# Editing a nanobody against a ubiquinone biosynthesis O-methyltransferase

The target, a ubiquinone biosynthesis O-methyltransferase from Planctomycetota: MCGAQGRHLGVVFGRPMHACPVCELLWVPRTCHPSAAAQRERYLNHQNTLDNTEYVRRFEAMIAAWEALPGVGAGRAAPPRRVLDFGCGPGDRPVLIELLRRRGCEARGYDPFFAPDADRSQPFDAVFAVETFEHFCGGIADVAETVKSVRAGGHLIVSTLFHPGSAAVTGWWYARDPTHVCFYSPRTMAWIADRFNLRLISCDDKSLCIFSV

The starting nanobody: QVQLVESGGGVVQPGRSLRLSCAASGSGFRISNMGWYRQAPGKQRELVASIIISLGLTNYADSVKGRFTISRDNSKNTMYLQMNSLKPEDTAVYYCYALVSSLSDEPLYQHALYWGQGTQVTVSS

The two are predicted to dock like this:
């Protein structure tokens, strides 16, 4: 992602794993990335098993974190706040869009497999990329697509499980999924913020970070 | 549940210094971010300074860079804002905030942003 020479860590769950000593990104080589068809098939099979109550709680917490930021505010606005669900998936993503619409937002979903034709011609007040960044086979180019969708002064909300470091990755369950091809740490998110001239204004120790554009 | 208590505000002359403190208390949480916002009369609340604890990464508004310094003690109980070379435009209510993660199995419910009640800083001659 950052262009520095990566260090080969060995094989993790049958795939070569590399680490950037500068930005702490972990990744698998492109030769190990699943085909588009295999990615699509896996996304369809995985997303159907989660409890709606858990989705609602997760999404409400993320929306609340965004609305708590100064200048955002909760509730209805005029004109409506425009929000994009980047990587909205095959069907369980309507929960996030529905929750945003109930708050008075103009919410839209984009997904390269399931909603590729979403109108993104105008930038959004907020872009949510929930459980999406770990699938970025295009690396920095995919990150750039999320950033350019955000209006100047807007926010990018990212949820992706942060890796436990190079030494601990061999036992880490999140690396087992063949569609997970890159893994981030808080340092990686700080590097992304610097690379795209963003401000990393929130970053927890688990999975959630918020950028100001 | 987290409670944040600010202190150290007051009235000072331009060019003087103040040090704000924010004490965090409570149980069942881990603080991941802390910082300060301010709100001047008739203006929106704006970020002044923040720290992402795991990274030691600080952010400052352009208007305060080189004059203000955010820090915390090693116990993680208290955050400070050292405000040097104060100007009349620094007059505002200063709010401490903290982003926390729950230590429980229900992380989204406990993933919350908490605010202090605010402390007034007035810079006038």
């Amino acid at each position: 992602m950052c262009g520095a020479q990566g260090r080969h860590l060995g094989v993790v769950f049958g795939r070569p794993m590399h680490a950037c000593p500068v930005c702490e990104l972990l990744w698998v080589p492109r030769t190990c990335h699943p085909s588009a068809a295999a990615q699509r098939e896996r996304y369809l099979n995985h997303q159907n098993t989660l409890d709606n109550t858990e989705y609602v709680r997760r999404f409400e917490a993320m929306i609340a974190a965004w609305e708590a930021l100064p200048g955002v505010g909760a509730g209805r606005a005029a004109p409506p706040r425009r929000v994009l669900d980047f990587g909205c998936g095959p069907g369980d993503r309507p929960v996030l869009i529905e929750l945003l619409r109930r708050r008075g937002c103009e919410a839209r979903g984009y997904d390269p497999f399931f909603a590729p034709d979403a109108d993104r011609s105008q930038p959004f007040d907020a872009v949510f990329a929930v459980e999406t960044f770990e699938h970025f086979c295009g690396g920095i180019a995919d990150v750039a697509e999320t950033v350019k969708s955000v209006r100047a002064g807007g926010h990018l909300i990212v949820s992706t499980l942060f890796h436990p470091g190079s030494a601990a990755v061999t036992g880490w369950w999140y690396a087992r999924d063949p569609t997970h091809v890159c893994f981030y740490s808080p340092r990686t998110m700080a590097w992304i913020a610097d690379r795209f001239n963003l401000r990393l204004i929130s970053c927890d120790d688990k999975s959630l970070c918020i950028f100001s554009v | 549940q987290v409670q944040l208590v600010e202190s150290g505000g007051g009235v000072v002359q331009p060019g003087r210094s103040l040090r704000l403190s924010c004490a965090a208390s409570g149980s069942g949480f881990r603080i991941s971010n802390m910082g300060w916002y301010r709100q001047a009369p008739g203006k929106q609340r704006e970020l002044v300074a923040s720290i992402i604890i795991s990274l030691g990464l600080t952010n400052y508004a352009d208007s305060v860079k080189g004059r203000f310094t955010i820090s915390r003690d090693n116990s993680k109980n208290t955050m400070y804002l050292q405000m040097n070379s104060l100007k009349p435009e620094d007059t505002a209510v200063y709010y401490c905030y903290a982003l926390v993660s729950s230590l429980s199995d229900e992380p989204l419910y406990q993933h919350a942003l908490y605010w202090g009640q605010g402390t007034q800083v007035t810079v006038s001659s």

The site combines a helical stretch of the target, from E54 to A68, with a strand and loop running from R199 to L208. Target P70, L161, W173, P186 and R187 lie around them, so the surface mixes nonpolar and charged side chains.

None of these nanobodies has been made or tested; their structures and binding effects are all computed. Numbering is sequential along each chain and follows no antibody scheme. Each mutant is built on the running best and compared with it.

## Mutant 1: S32→G

With S32→G in place, predicted binding rises sharply. The starting nanobody has no reliable placement on the target, whereas the mutant settles with G32, in CDR1, just grazing target C203, D204 and D205. Glycine has no side chain to offer, so the likely benefit is room for a close approach, or extra backbone freedom. This mutant becomes the running best.

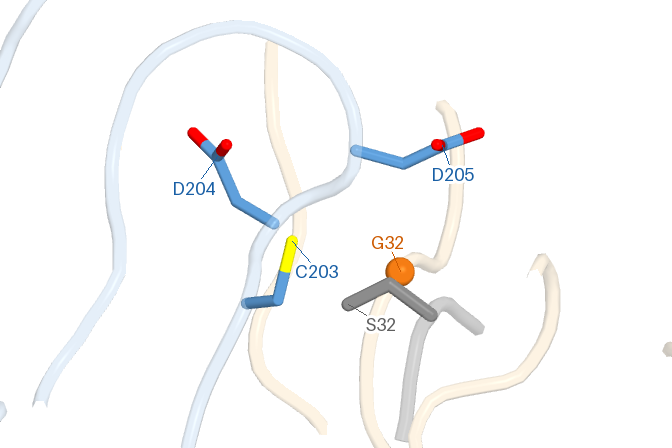
S32→G beside target C203, D204 and D205, with the old side chain in gray, the new residue in orange and the target's residues in blue. Only one of the repeated predictions is pictured each time, with dashes for its possible hydrogen bonds; the text follows the consensus of the predictions, so the two can differ.

## Mutant 2: L108→P, Y109→F, A112→G

Under L108→P, Y109→F and A112→G, all in CDR3, the interface is predicted to become stronger. P108 keeps leucine's contact with target E54 and adds Y55. Without its hydroxyl, the ring at 109 stays against target K206 but trades R58 and S207 for L161 and W173, nonpolar partners that suit phenylalanine. Position 112 makes no lasting contact in either form.

Binder Q110 also gains a hydrogen bond to the target backbone, while binder S101 loses one. The credit cannot be divided, and all three edits carry forward.

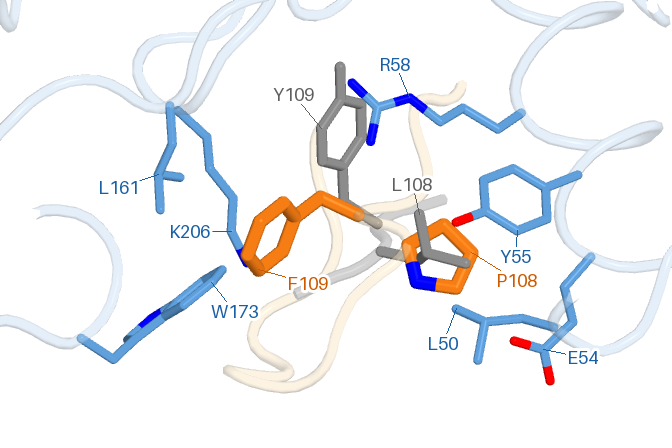
Y109→F and L108→P among target E54, Y55, R58, L161, W173 and K206.

## Mutant 3: D105→E

The D105→E mutant is likely to bind about as well as the running best. This CDR3 aspartate only brushes target W173, and the longer glutamate adds just a glancing contact with target K206. Opposite charges nearby do not guarantee a salt bridge. D105 stays.

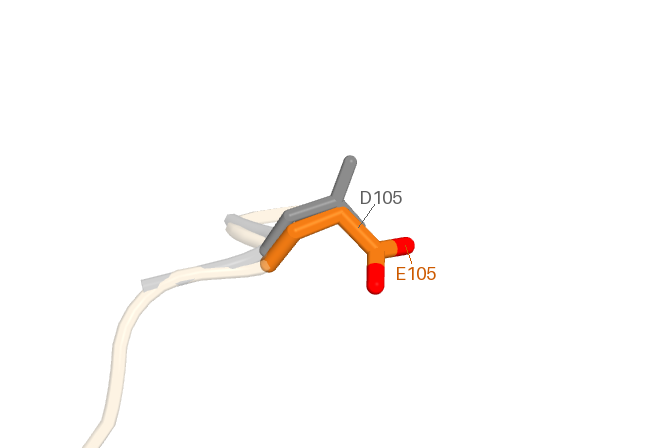
D105→E, with no target residue near enough to draw.

## Mutant 4: S101→Y

With S101→Y in CDR3, predicted binding stays level. Serine rests against target D204 and K206, and tyrosine reaches D205 too. However, binder R30 stops packing against D205, and binder S102 and S104 lose their backbone hydrogen bonds to K206. Gains and losses may cancel, and the edit is not kept.

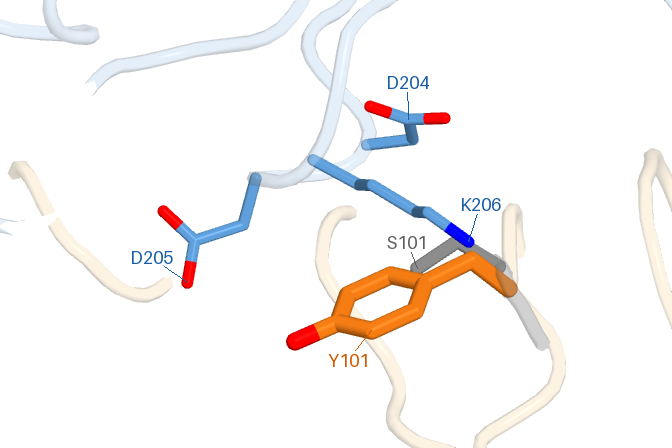
S101→Y beside target D204, D205 and K206.

## Mutant 5: N33→Q, P108→N, H111→F

Under N33→Q, P108→N and H111→F, the modelled interface becomes stronger. In CDR1, N33 hydrogen-bonds to the backbone of target C203; the longer glutamine also reaches the backbone of I201 and lies against S202. In CDR3, F111 gives up histidine's hydrogen bond to target D204 but adds A61 and M62 to its contact with L208, a fitting nonpolar patch for a phenyl ring.

Binder N108 gains a hydrogen bond to target E54 and loses touch with Y55. All three edits carry forward, although a joint gain does not show that each one helps.

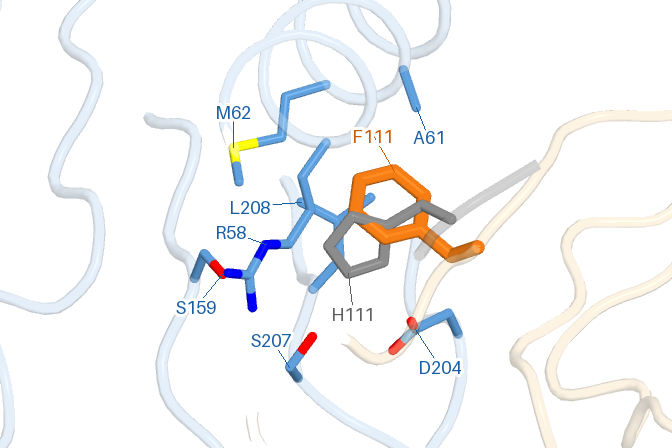
H111→F among target R58, A61, M62, D204 and L208.

## Mutant 6: S101→A

The S101→A mutant is expected to bind about as avidly as the running best. Here serine lies against target K206, and alanine touches both K206 and D204. The hydroxyl appears dispensable in this setting, but removing it brings no clear benefit, so S101 stays.

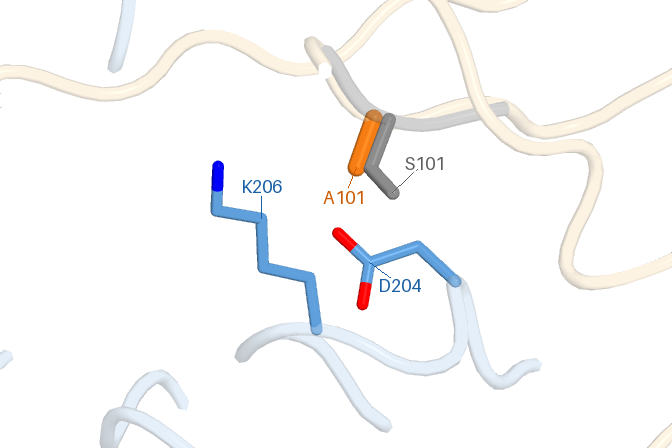
S101→A next to target D204 and K206.

## Mutant 7: F29→Y

With F29→Y in place, computed binding holds steady. Neither ring at this CDR1 position keeps contact with the target, which probably explains the indifference. Binder Q110 picks up a hydrogen bond to the backbone of target R58 without evident benefit. The running best is unchanged.

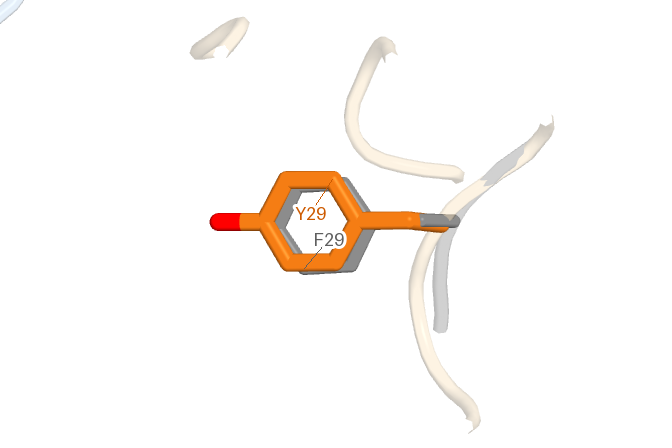
F29→Y, with no target residue within drawing distance.

## Mutant 8: N59→W, L99→Y, Q110→H

Under N59→W, L99→Y and Q110→H, the interface is predicted to weaken. In CDR2, W59 still meets target R199 but lacks asparagine's hydrogen bond to the backbone of L200, and binder L57 loses L200 as well. In CDR3, Y99 gains a hydrogen bond to target S202 while giving up C203 and L208. H110 loses glutamine's faint contacts with the target helix. Any of these could contribute, and none of the edits is kept.

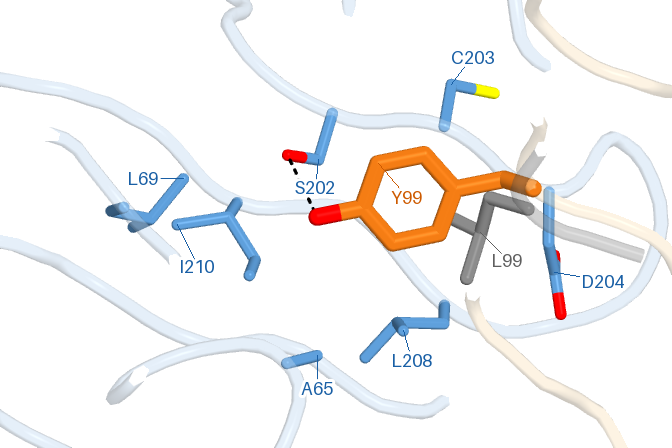
L99→Y among target A65, L69, S202, C203, D204 and L208.

## Mutant 9: Q33→I, S104→Y, F111→K

The mutant with Q33→I, S104→Y and F111→K is likely to bind far less avidly than the running best. It has no dependable placement, so we can reason only from the old contacts. Isoleucine cannot make Q33's side-chain hydrogen bonds to the target strand, and lysine would bring charge to target A61, M62 and L208. Tyrosine might disturb the backbone hydrogen bond between S104, in CDR3, and target K206. The set is dropped.

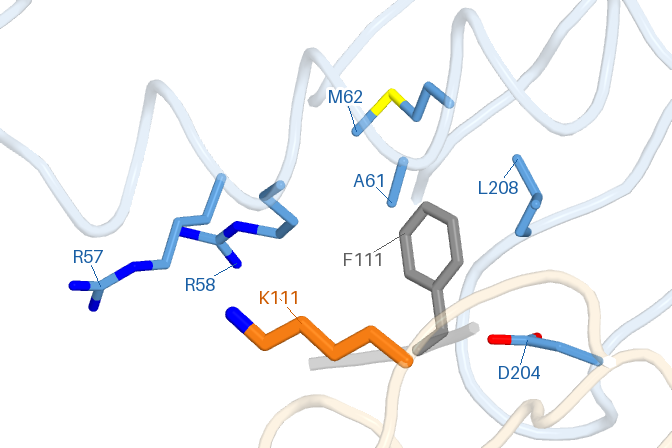
F111→K laid onto the earlier design's pose, near target R57, R58, A61, M62 and L208.

## Mutant 10: I52→F

With I52→F in CDR2, predicted binding stays level. Isoleucine covers target L200 and C203, and the ring adds I201 and S202. Elsewhere, binder D105 gains a salt bridge to target K206, but binder R30 loses its own to D205, and framework Y37 and L47 lose contacts with target A68 and P70. The added bulk seems merely to redistribute contacts, and I52 stays.

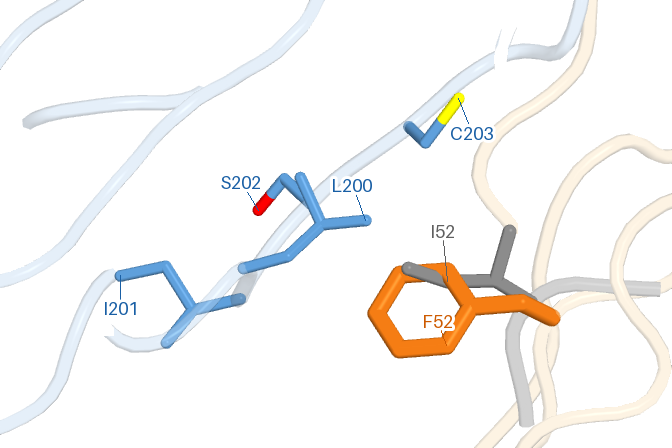
I52→F along target L200, I201, S202 and C203.

## Mutant 11: F109→M, Q110→H, F111→Y

Under F109→M, Q110→H and F111→Y, the modelled interface becomes neither stronger nor weaker. M109 loses phenylalanine's contacts with target L161, K206 and S207, and H110 holds nothing steadily. Y111 keeps target A61 but exchanges M62 and L208 for R57 and R58. The contacts do not explain why these losses cost so little. The running best stands.

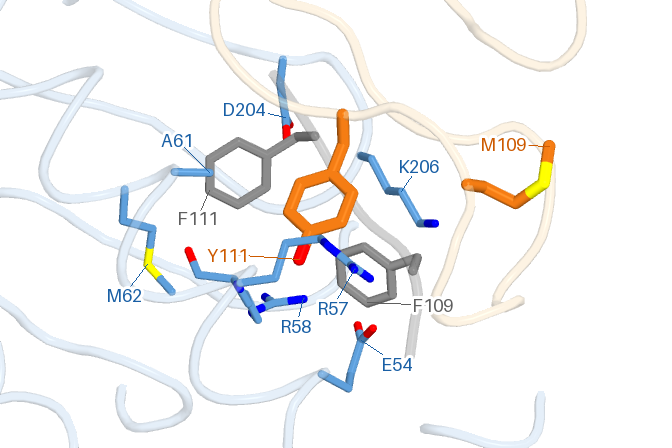
F111→Y and F109→M near target E54, R57, R58, A61, M62 and K206.

## Mutant 12: G32→A, N59→T, P107→I

With G32→A, N59→T and P107→I in place, predicted binding falls steeply. A32 presses against target D204 and D205, which glycine only skims. T59 loses the hydrogen bond to the backbone of target L200, and I107, in CDR3, loses proline's contact with target W173. Crowding at 32 would agree with mutant 1, but the other edits could matter as much. All are discarded.

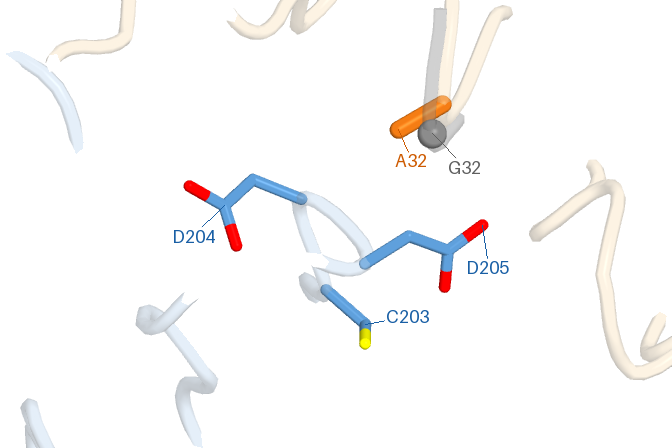
G32→A beside target C203, D204 and D205.

## Mutant 13: S54→D, L103→F, L113→R

Under S54→D, L103→F and L113→R, the interface is expected to become much weaker, and no trustworthy bound arrangement emerges. S54, in CDR2, hydrogen-bonds to target D205 in the running best, so aspartate would plausibly set two negative charges together. In CDR3, L103 only grazes target K206, and L113 target A64, A65 and A68, where arginine may fit poorly. The cause is not isolated, and no edit is kept.

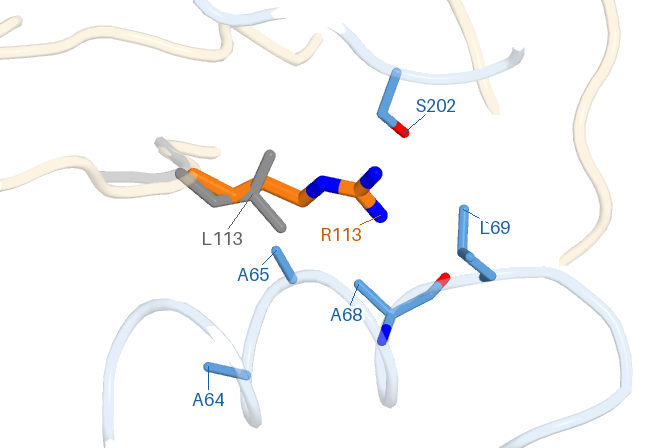
L113→R laid onto the earlier design's pose, near target A64, A65, A68, L69 and S202.

## Mutant 14: R30→K, L55→I, N59→G

The mutant with R30→K, L55→I and N59→G is predicted to bind much less avidly than the running best. R30, in CDR1, holds target D205 through a salt bridge and a hydrogen bond to its backbone; lysine hardly reaches it, despite having the same charge. G59 loses target R199 and L200, while I55, in CDR2, keeps leucine's contacts with target P186 and R187. The nanobody also shifts and sheds framework contacts. Positions 30 and 59 look the likelier causes, and the set is dropped.

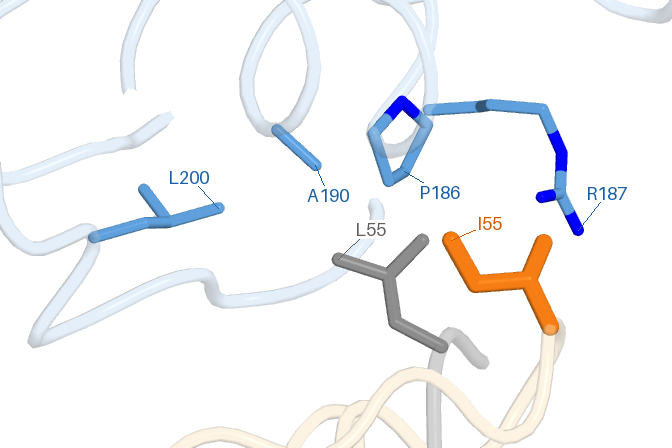
L55→I among target P186, R187, A190 and L200.

## Mutant 15: L99→Y

With L99→Y alone, predicted binding falls. As in mutant 8, tyrosine hydrogen-bonds to target S202 and loses leucine's packing against C203 and L208. Binder L47 and N59 also stop packing against target P70 and R199. The large polar ring probably fits less well than leucine, despite the added hydrogen bond. L99 stays.

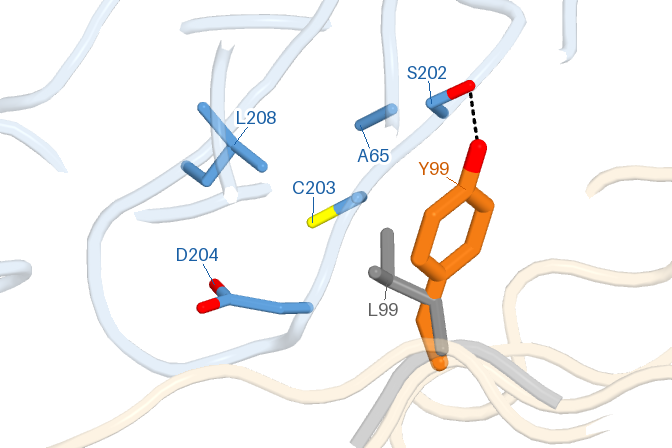
L99→Y beside target A65, S202, C203, D204 and L208.

## Mutant 16: L99→R, L103→W, Q110→Y

Under L99→R, L103→W and Q110→Y, the computed interface becomes far weaker. R99 reaches target A65 and hydrogen-bonds to S202, but abandons C203, D204 and L208. W103 loses a faint contact with target K206, and Y110 only brushes target R57. Placing a charge in leucine's niche is a plausible cost, though it is not tested alone. The running best is unchanged.

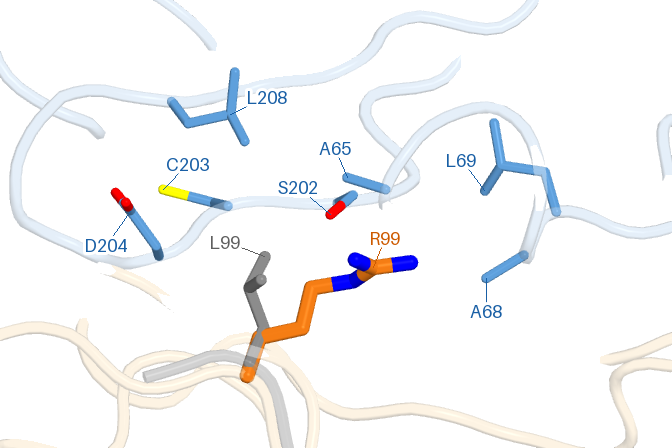
L99→R among target A65, A68, S202, C203, D204 and L208.

## Mutant 17: N108→P

The N108→P mutant is likely to bind the target more avidly than the running best. Proline gives up asparagine's hydrogen bond to target E54 but lies against E54, Y55 and R58, and binder F109 regains target W173. The rigid ring may both fit the helix and steady CDR3.

This reverses one edit of mutant 5, suggesting that the earlier gain comes from Q33, F111 or both. The mutant becomes the running best.

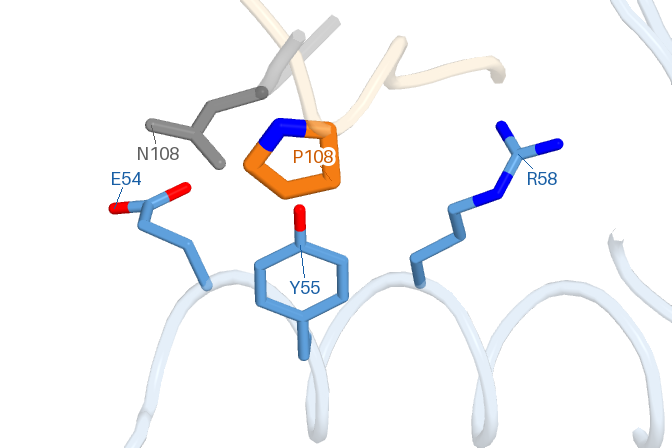
N108→P beside target E54, Y55 and R58.

## Mutant 18: S101→R, Q110→G, L113→Q

With S101→R, Q110→G and L113→Q in place, predicted binding drops sharply. R101 trades serine's contacts with target D204 for a salt bridge and hydrogen bond to D205, but brings positive charge close to target K206. G110 loses the hydrogen bonds that glutamine now makes to target E54. Q113 settles against target A65, while binder Y37 loses its hydrogen bond to A68. Repulsion and lost bonds may both contribute, and the edits are discarded.

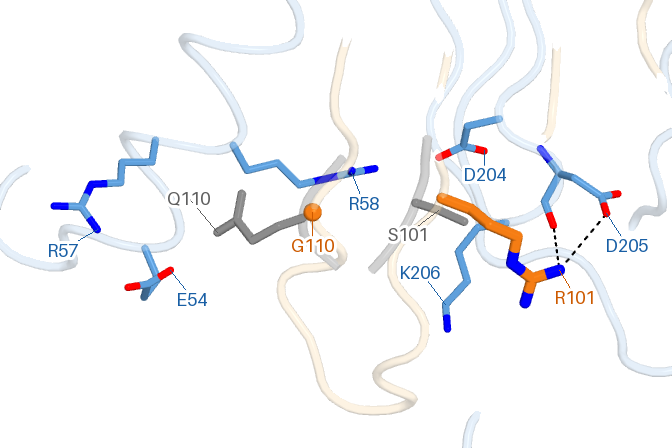
S101→R and Q110→G with target E54, R57, R58, D204, D205 and K206.

## The overall best design

Mutant 17 is the overall best: QVQLVESGGGVVQPGRSLRLSCAASGSGFRIGQMGWYRQAPGKQRELVASIIISLGLTNYADSVKGRFTISRDNSKNTMYLQMNSLKPEDTAVYYCYALVSSLSDEPPFQFGLYWGQGTQVTVSS

It carries S32→G, N33→Q, L108→P, Y109→F, H111→F and A112→G. It is predicted to bind far better than the starting nanobody, through a confidently modelled interface.

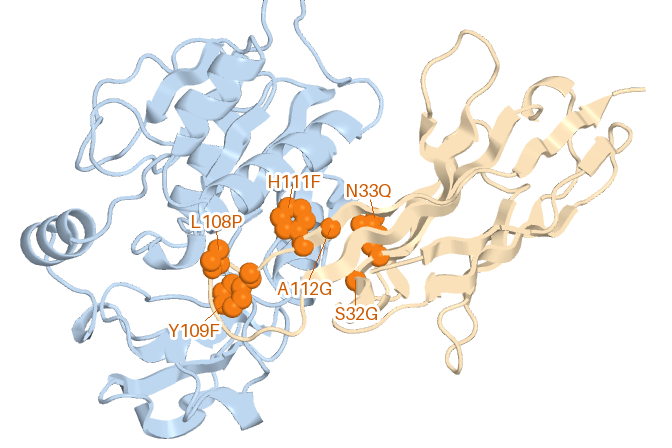
The whole final complex, with the target in pale blue, the binder in pale orange and the side chains that differ from the start as orange spheres.

## What this target wants from a binder

Along the target's strand, the predictions favor amide side chains that reach its backbone: binder Q33 to target I201 and C203, and binder N59 to target L200. Nonpolar binder residues at 52, 57 and 99 pack alongside. Near target D205, they favor glycine at binder position 32, with R30 supplying a salt bridge and S54 a hydrogen bond.

On the helical side, they favor proline at binder position 108 against target E54, Y55 and R58. Binder P107 and F109 meet target W173, Q110 bonds to target E54, and F111 covers target A61, M62 and L208, although positions 109 to 111 tolerate at least one combined replacement. Framework Y37 and L47 extend the interface to target P70.

Single edits argue against serine at binder position 32 and tyrosine at 99. Combined edits suggest, less certainly, avoiding an acid at 54, positive charge at 99, 101, 111 or 113, and the loss of R30 or N59. Extra bulk at 52 or 101 adds local contacts without improving predicted binding.